# Side-chain chemistry of a minibinder for the exodeoxyribonuclease 7 small subunit

The small subunit of bacterial exodeoxyribonuclease 7 presents an elongated helical surface on which leucine, valine and phenylalanine side chains are interspersed with charged groups, many of them acidic. A binder must cover the nonpolar patches while accommodating the charges beside them. Here, variants of a 77-residue, two-helix minibinder are each compared with the parent sequence, meaning the highest-ranked design up to that point. All structures and outcomes are computed, and no binding has been measured.

Target sequence: MSAKKSFEESMADLEKIVRKLEAGDISLDDSLSEFEKGVSLLRDCEKKLDEAKGKVEQLINDASGGIRSVSFEIKE

Starting binder sequence: MSDEEERRARRISRRLVRLIPEQIAALEEADEILRELRDSPDPDPEDVARFGQLLAAARPLHREIVSLLPELRRIIS

Here is the predicted structure of the unmutated complex.
């Protein structure tokens, strides 16, 4: 299925992309392709952490009776 | 592509090369903290706050990166 890449795998792929871009011997066309791959991976990683944020917020709310001001929001 | 368009494309590319590692660093630190929170029977409130701060910091970086990419694509294509 399409959503099986782990956070660790995505970060490793991002590091490879950054090294290619920083080397500076890549064409603008190839740079665009690498940037598009990188943005997709970053979006996936951020989404995974946002989902985990929701679970952490539930744990804090359960422990405090749900009235603690949890500073980070699910929608942003 | 004109010389002016090429110069603008290279400026955008250089900005993206700066921004992407900053977002990566924020997400990596957030993931490390998340792992500690999941493993801890009594999560440290400072770690929870730091985790949220890192996600909040990553969001505007991501928005700027995503805003620049269509412009670069338009110049190059």

## Nonpolar patches along the target helices

The first variant changes Leu27 to Lys in the binder's first helix and ranks far lower than the parent sequence. Leu27 rests against target Leu49, whereas with lysine the complex cannot be placed reliably. A plausible cause is the cost of bringing a charged amine into a nonpolar contact.

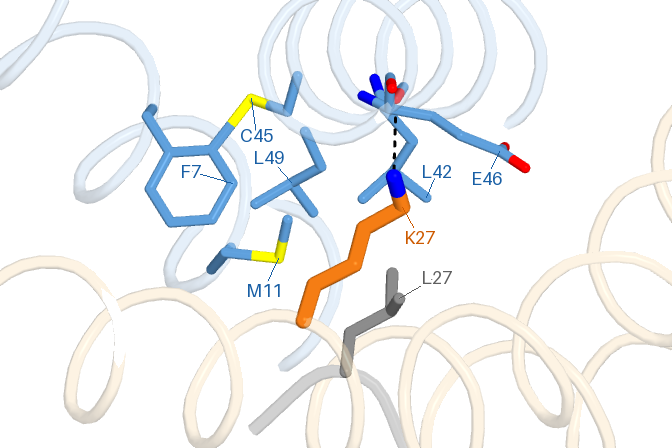
Leu27 to Lys near target Phe7, Met11 and Leu49, with the old side chain in gray, the new one in orange and target residues in blue. In every panel, a dashed line is a polar contact in that particular model; a bond that most other predictions lack is treated as absent in the text.

Substituting Arg10 to Tyr, earlier in the same helix, gives a large predicted loss. Both side chains lie against target Leu28, so the contacts do not account for the result.

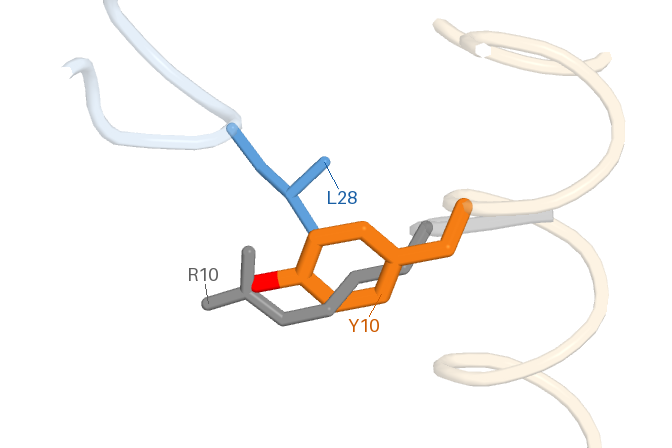
Arg10 to Tyr beside target Leu28.

A variant combining Phe51 to Trp, Leu55 to Ile, Ile65 to Val and Ile76 to Thr, all in the second helix, scores far below the parent sequence. Originally, Phe51 meets target Lys53, Leu55 meets Leu49 and Lys53, Ile65 grazes Val39 and Leu42, and Ile76 covers Leu28, Asp29 and Leu32. The variant yields no dependable binding arrangement. Reshaping so much of this face may spoil its fit, but no single substitution can be blamed.

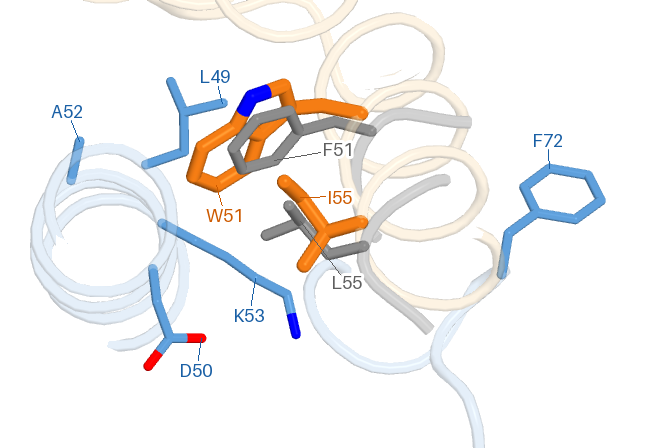
Phe51 to Trp and Leu55 to Ile near target Leu49, Ala52 and Lys53.

## The second helix and neighboring positions

With Arg59 to Ser in the second helix, the design ranks worse. Arginine forms a salt bridge with target Asp50 and touches Glu76, although it also lies near the positive Lys53. Serine only brushes Glu46, and binder His62 shifts from target Leu42 to Glu46. A long, positive side chain appears better suited to these acidic surroundings.

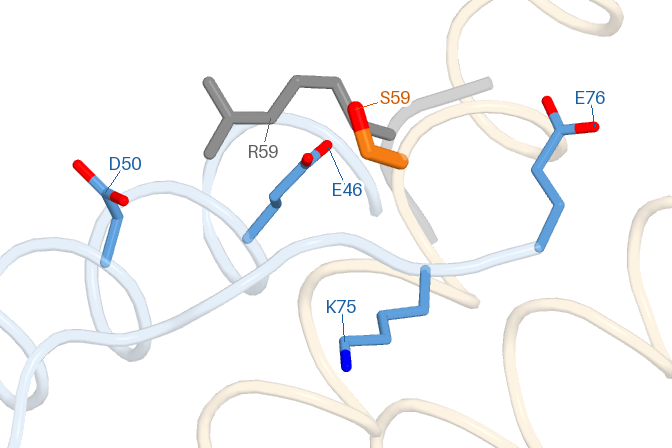
Arg59 to Ser with target Glu46, Asp50, Lys75 and Glu76.

Further along that helix, the predicted effect of Leu69 to Asn is strongly negative. Asparagine keeps leucine's neighbors on the target, Phe35, Glu36 and Val39, and new contacts appear elsewhere, including a salt bridge from binder Arg35 to target Glu8. The likely problem is chemical: an amide pressed against nonpolar groups gives up hydrogen bonds to water with little in return.

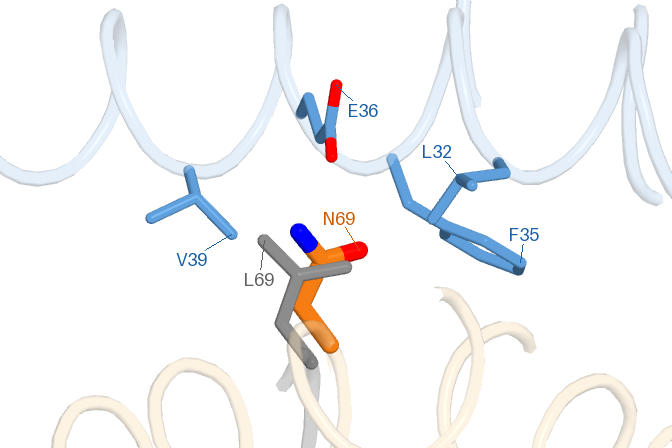
Leu69 to Asn among target Leu32, Phe35, Glu36 and Val39.

Arg63 to Tyr, also in the second helix, ranks lower. The arginine makes only marginal contact with target Glu76, and tyrosine makes none that persists. Binder Arg10 also loses target Leu28, and His62 loses Leu42. Removing a positive charge near an acidic target may contribute, though so faint a contact is weak evidence.

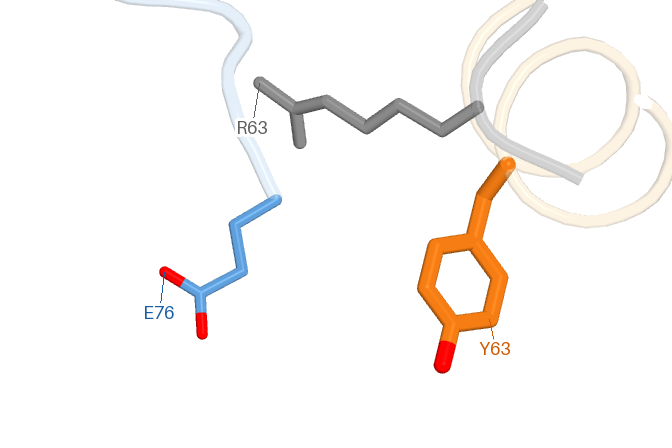
Arg63 to Tyr with target Glu76.

## Around target Phe35

In the first helix, Leu16 to Phe ranks far worse. Phenylalanine retains leucine's contact with target Phe35 and adds Leu21, but the surrounding packing rearranges. Binder Ser13 and Val17 lose Phe35 and Arg10 loses Leu28, while Ile12 gains Phe35, Val17 gains Leu21 and Ile20 gains Val18. The ring seems too bulky to fit without displacing its neighbors.

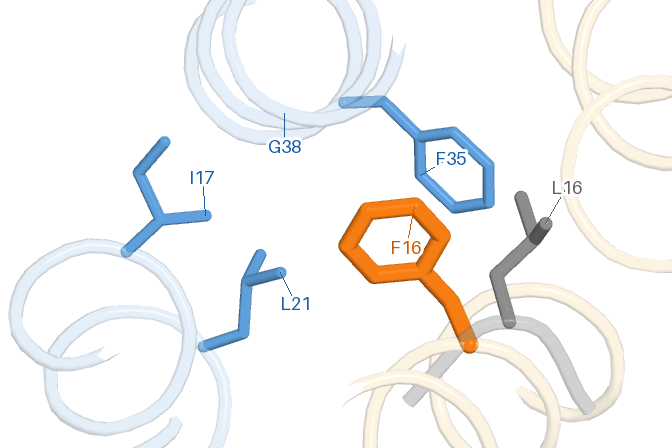
Leu16 to Phe with target Ile17, Leu21, Phe35 and Gly38.

Leu69 to Val, on the second helix, produces a predicted loss. Valine still touches target Glu36 and Val39 but no longer reaches Phe35. Together with the larger loss for asparagine, this suggests that the position needs nonpolar character as well as leucine's length, and perhaps its stronger preference for helices.

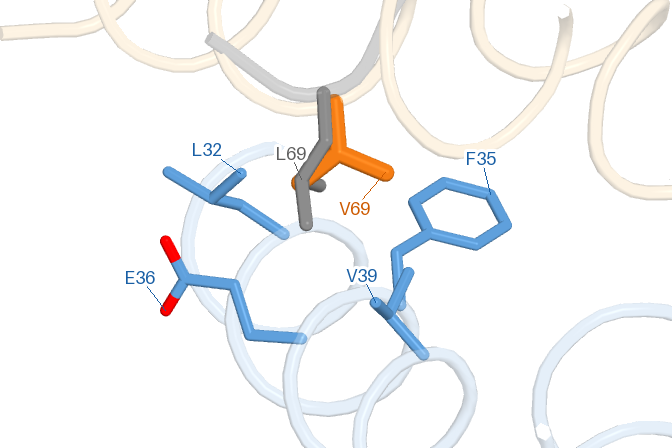
Leu69 to Val among target Leu32, Phe35, Glu36 and Val39.

## Between target Phe7 and Val56

Late in the first helix, Leu34 to Tyr ranks far higher and is adopted into the parent sequence. Leucine touches target Ala52, whereas tyrosine spans Ala52 and Val56. Binder Phe51 gains those same partners and Arg35 pairs with target Glu8, although Glu28 loses Met11. The ring probably fills spare room beside the small alanine, joining both binder helices in one nonpolar cluster.

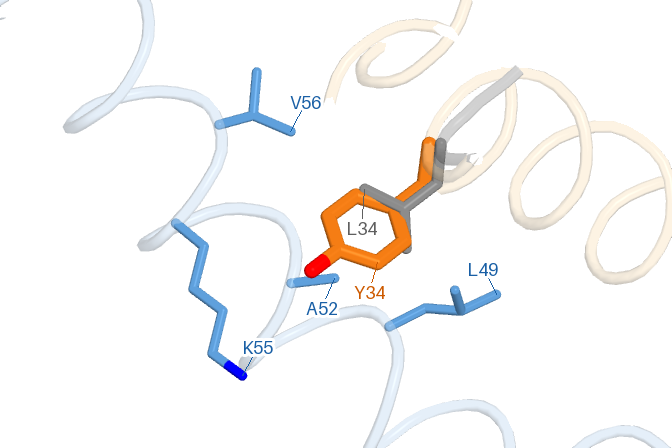
Leu34 to Tyr with target Leu49, Ala52, Lys55 and Val56.

The next variant carries Ile24 to Val and Glu28 to Asp in the first helix, with Leu55 to Phe and Ala58 to Glu in the second, and it scores far below the new parent sequence. Val24 adds target Met11 to the existing Leu14 contact, Asp28 trades proximity to Glu15 for contact with Met11, and Phe55 keeps Leu49 and Lys53. Glu58, however, puts a negative charge beside target Glu46, which alanine scarcely touched. Repulsion is a reasonable suspect, but it is not tested separately.

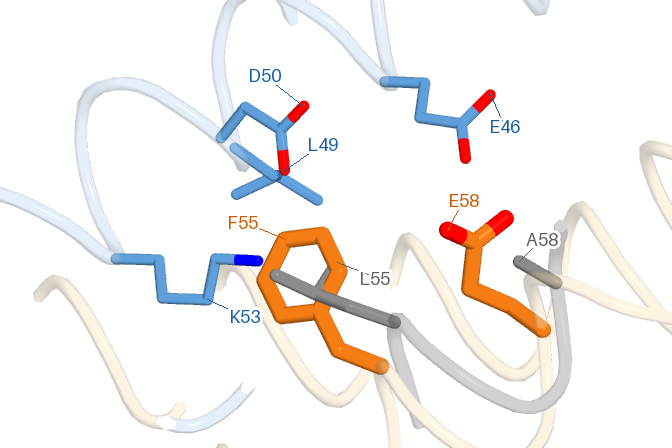
Leu55 to Phe and Ala58 to Glu with target Glu46, Leu49, Asp50 and Lys53.

Asp31 to Met, in the first helix, leaves the ranking essentially unchanged and is not retained. Methionine keeps the contact with target Phe7, adds Leu49 and removes a negative charge near Glu8. Nearby packing increases, but on the second helix Val48 loses target Val56, His62 loses Leu42, and Arg59 loses its salt bridge to Asp50. These gains and losses may cancel.

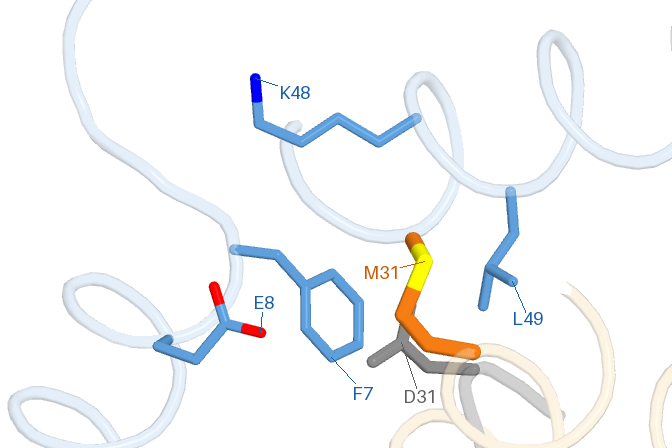
Asp31 to Met with target Phe7, Glu8, Lys48 and Leu49.

## Along target Glu15 to Leu32

Val17 to Arg, Pro21 to Lys and Glu28 to Lys in the first helix, together with Gly52 to Asn in the second, give a predicted gain, and all are carried forward. Arg17 gives up valine's contact with target Phe35 to lie along Leu21 and hydrogen-bond to its backbone. Lys21 keeps proline's contact with Val18 and adds a salt bridge to Glu22, while Lys28 turns a like-charge encounter with Glu15 into another salt bridge. Asn52 just reaches target Lys53, where glycine had no lasting contact, and binder Tyr34 gains Lys55. Charge complementarity is a plausible explanation, and replacing proline and glycine may steady the helices, but the credit belongs to the set.

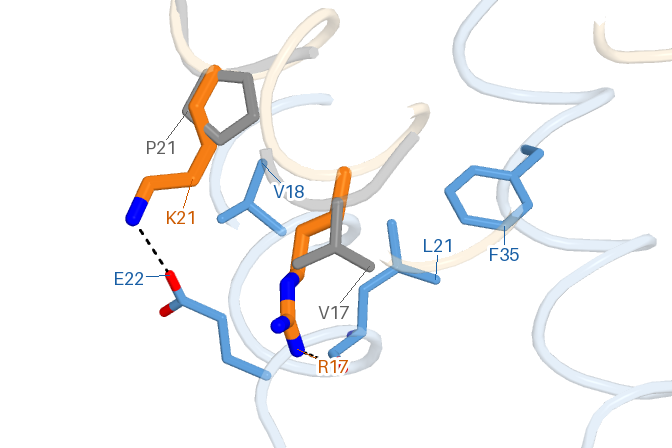
Val17 to Arg and Pro21 to Lys with target Val18, Leu21, Glu22 and Phe35.

At the end of the second helix, Ile76 to Leu ranks about level with the parent sequence, which keeps isoleucine. Leucine loses target Asp29 but still covers Leu28 and Leu32, suggesting that either isomer serves this nonpolar patch.

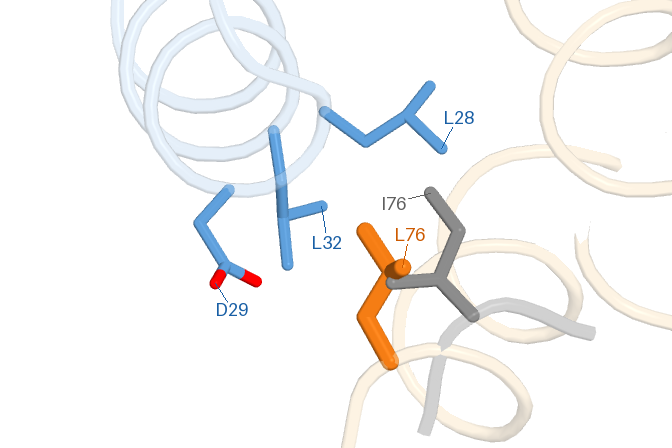
Ile76 to Leu with target Leu28, Asp29 and Leu32.

## The middle of the interface and its charged borders

Shortening Ile20 to Val in the first helix has no appreciable predicted effect and is not adopted. Both residues contact target Phe35 and Leu42, although binder Ser13 loses Phe35 in the variant. A slightly smaller hydrophobic side chain appears sufficient here.

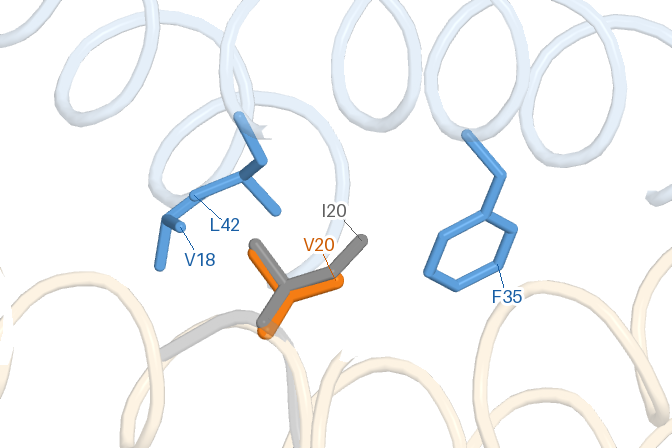
Ile20 to Val with target Val18, Phe35 and Leu42.

A variant with Asp31 to Gln in the first helix and Arg59 to Ser, His62 to Leu and Ile76 to Leu in the second ranks lower. Gln31 keeps target Phe7 without the like charge near Glu8, Leu62 adds Glu46 to histidine's contacts with Leu42 and Arg43, and Leu76 again loses Asp29. Ser59 exchanges the Asp50 salt bridge for a backbone hydrogen bond with Glu46. Since this serine was unfavorable alone in an earlier parent sequence, it is the likeliest contributor, though the effects of Gln31 and Leu62 remain unresolved.

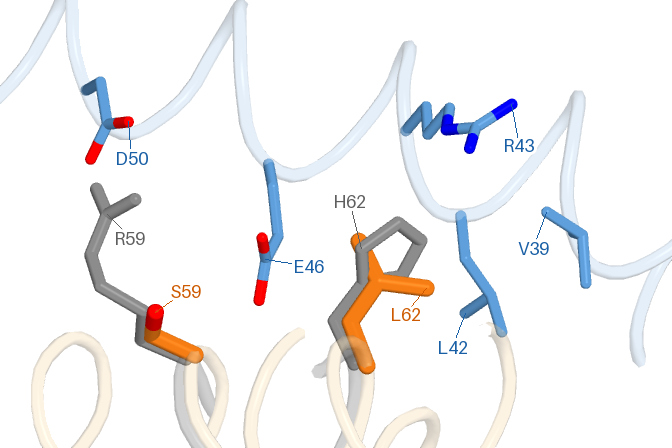
His62 to Leu and Arg59 to Ser with target Val39, Leu42, Arg43, Glu46 and Asp50.

Combining Glu6 to Gln, Arg17 to Glu, Ala30 to Gln and Arg35 to Ser in the first helix brings a large predicted loss. Gln6 loses a faint contact with target Leu28, while Gln30 meets Leu49 more fully than alanine did. Glu17 stays against Leu21 but lacks the backbone hydrogen bond and sits near the negative Glu22, and Ser35 abandons the salt bridge with Glu8. On the second helix, Phe51 loses target Val56, and His62 loses Leu42 and Arg43. Removing positive charge from this acidic border plausibly matters, although no substitution is isolated.

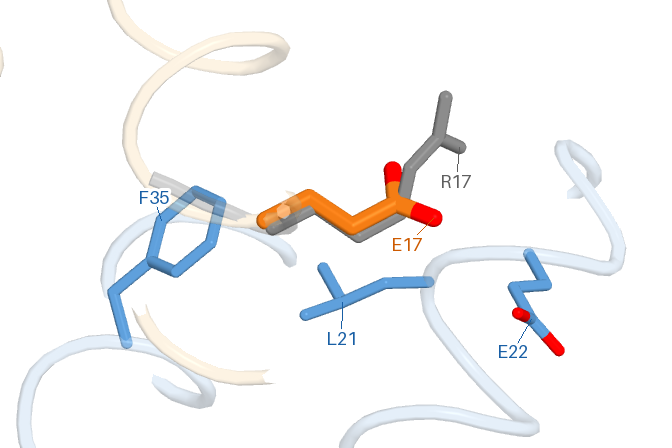
Arg17 to Glu with target Leu21, Glu22 and Phe35.

## The complete interface

The best design overall carries Val17 to Arg, Pro21 to Lys, Glu28 to Lys, Leu34 to Tyr and Gly52 to Asn. It ranks far above the starting design, and its interface is predicted with confidence.

Final binder sequence: MSDEEERRARRISRRLRRLIKEQIAALKEADEIYRELRDSPDPDPEDVARFNQLLAAARPLHREIVSLLPELRRIIS

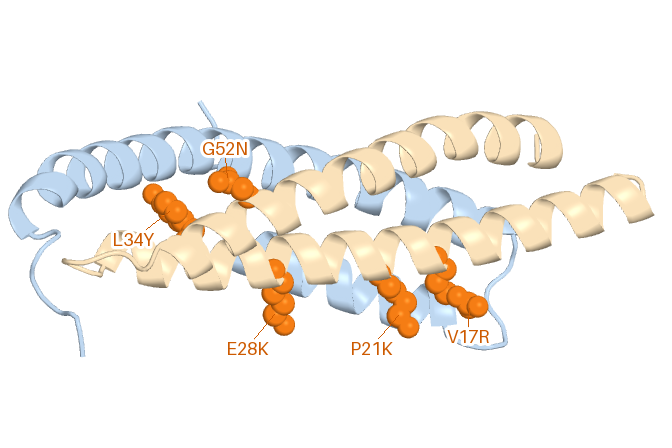
The final complex, with the target in pale blue, the binder in pale orange and side chains that differ from the start as orange spheres.

The predictions favor a nonpolar strip with closely matched side-chain sizes. Leucine suits binder position 16 against target Phe35, position 27 against Leu49 and position 69 against Val39. Tyrosine at 34, supported by Phe51, covers target Ala52 and Val56 and gives the clearest single gain. Position 20 accepts isoleucine or valine, position 76 isoleucine or leucine, and position 31 aspartate or methionine.

Around this strip, the predictions favor long, positive side chains: binder Arg59 toward target Asp50 and, on evidence from combined substitutions, Arg17 at the Leu21 backbone, Lys21 toward Glu22, Lys28 toward Glu15 and Arg35 toward Glu8. They disfavor lysine at 27, asparagine or valine at 69, phenylalanine at 16, serine at 59, and tyrosine in place of Arg10 or Arg63. More tentatively, they argue against new acidic side chains beside target Glu22 or Glu46.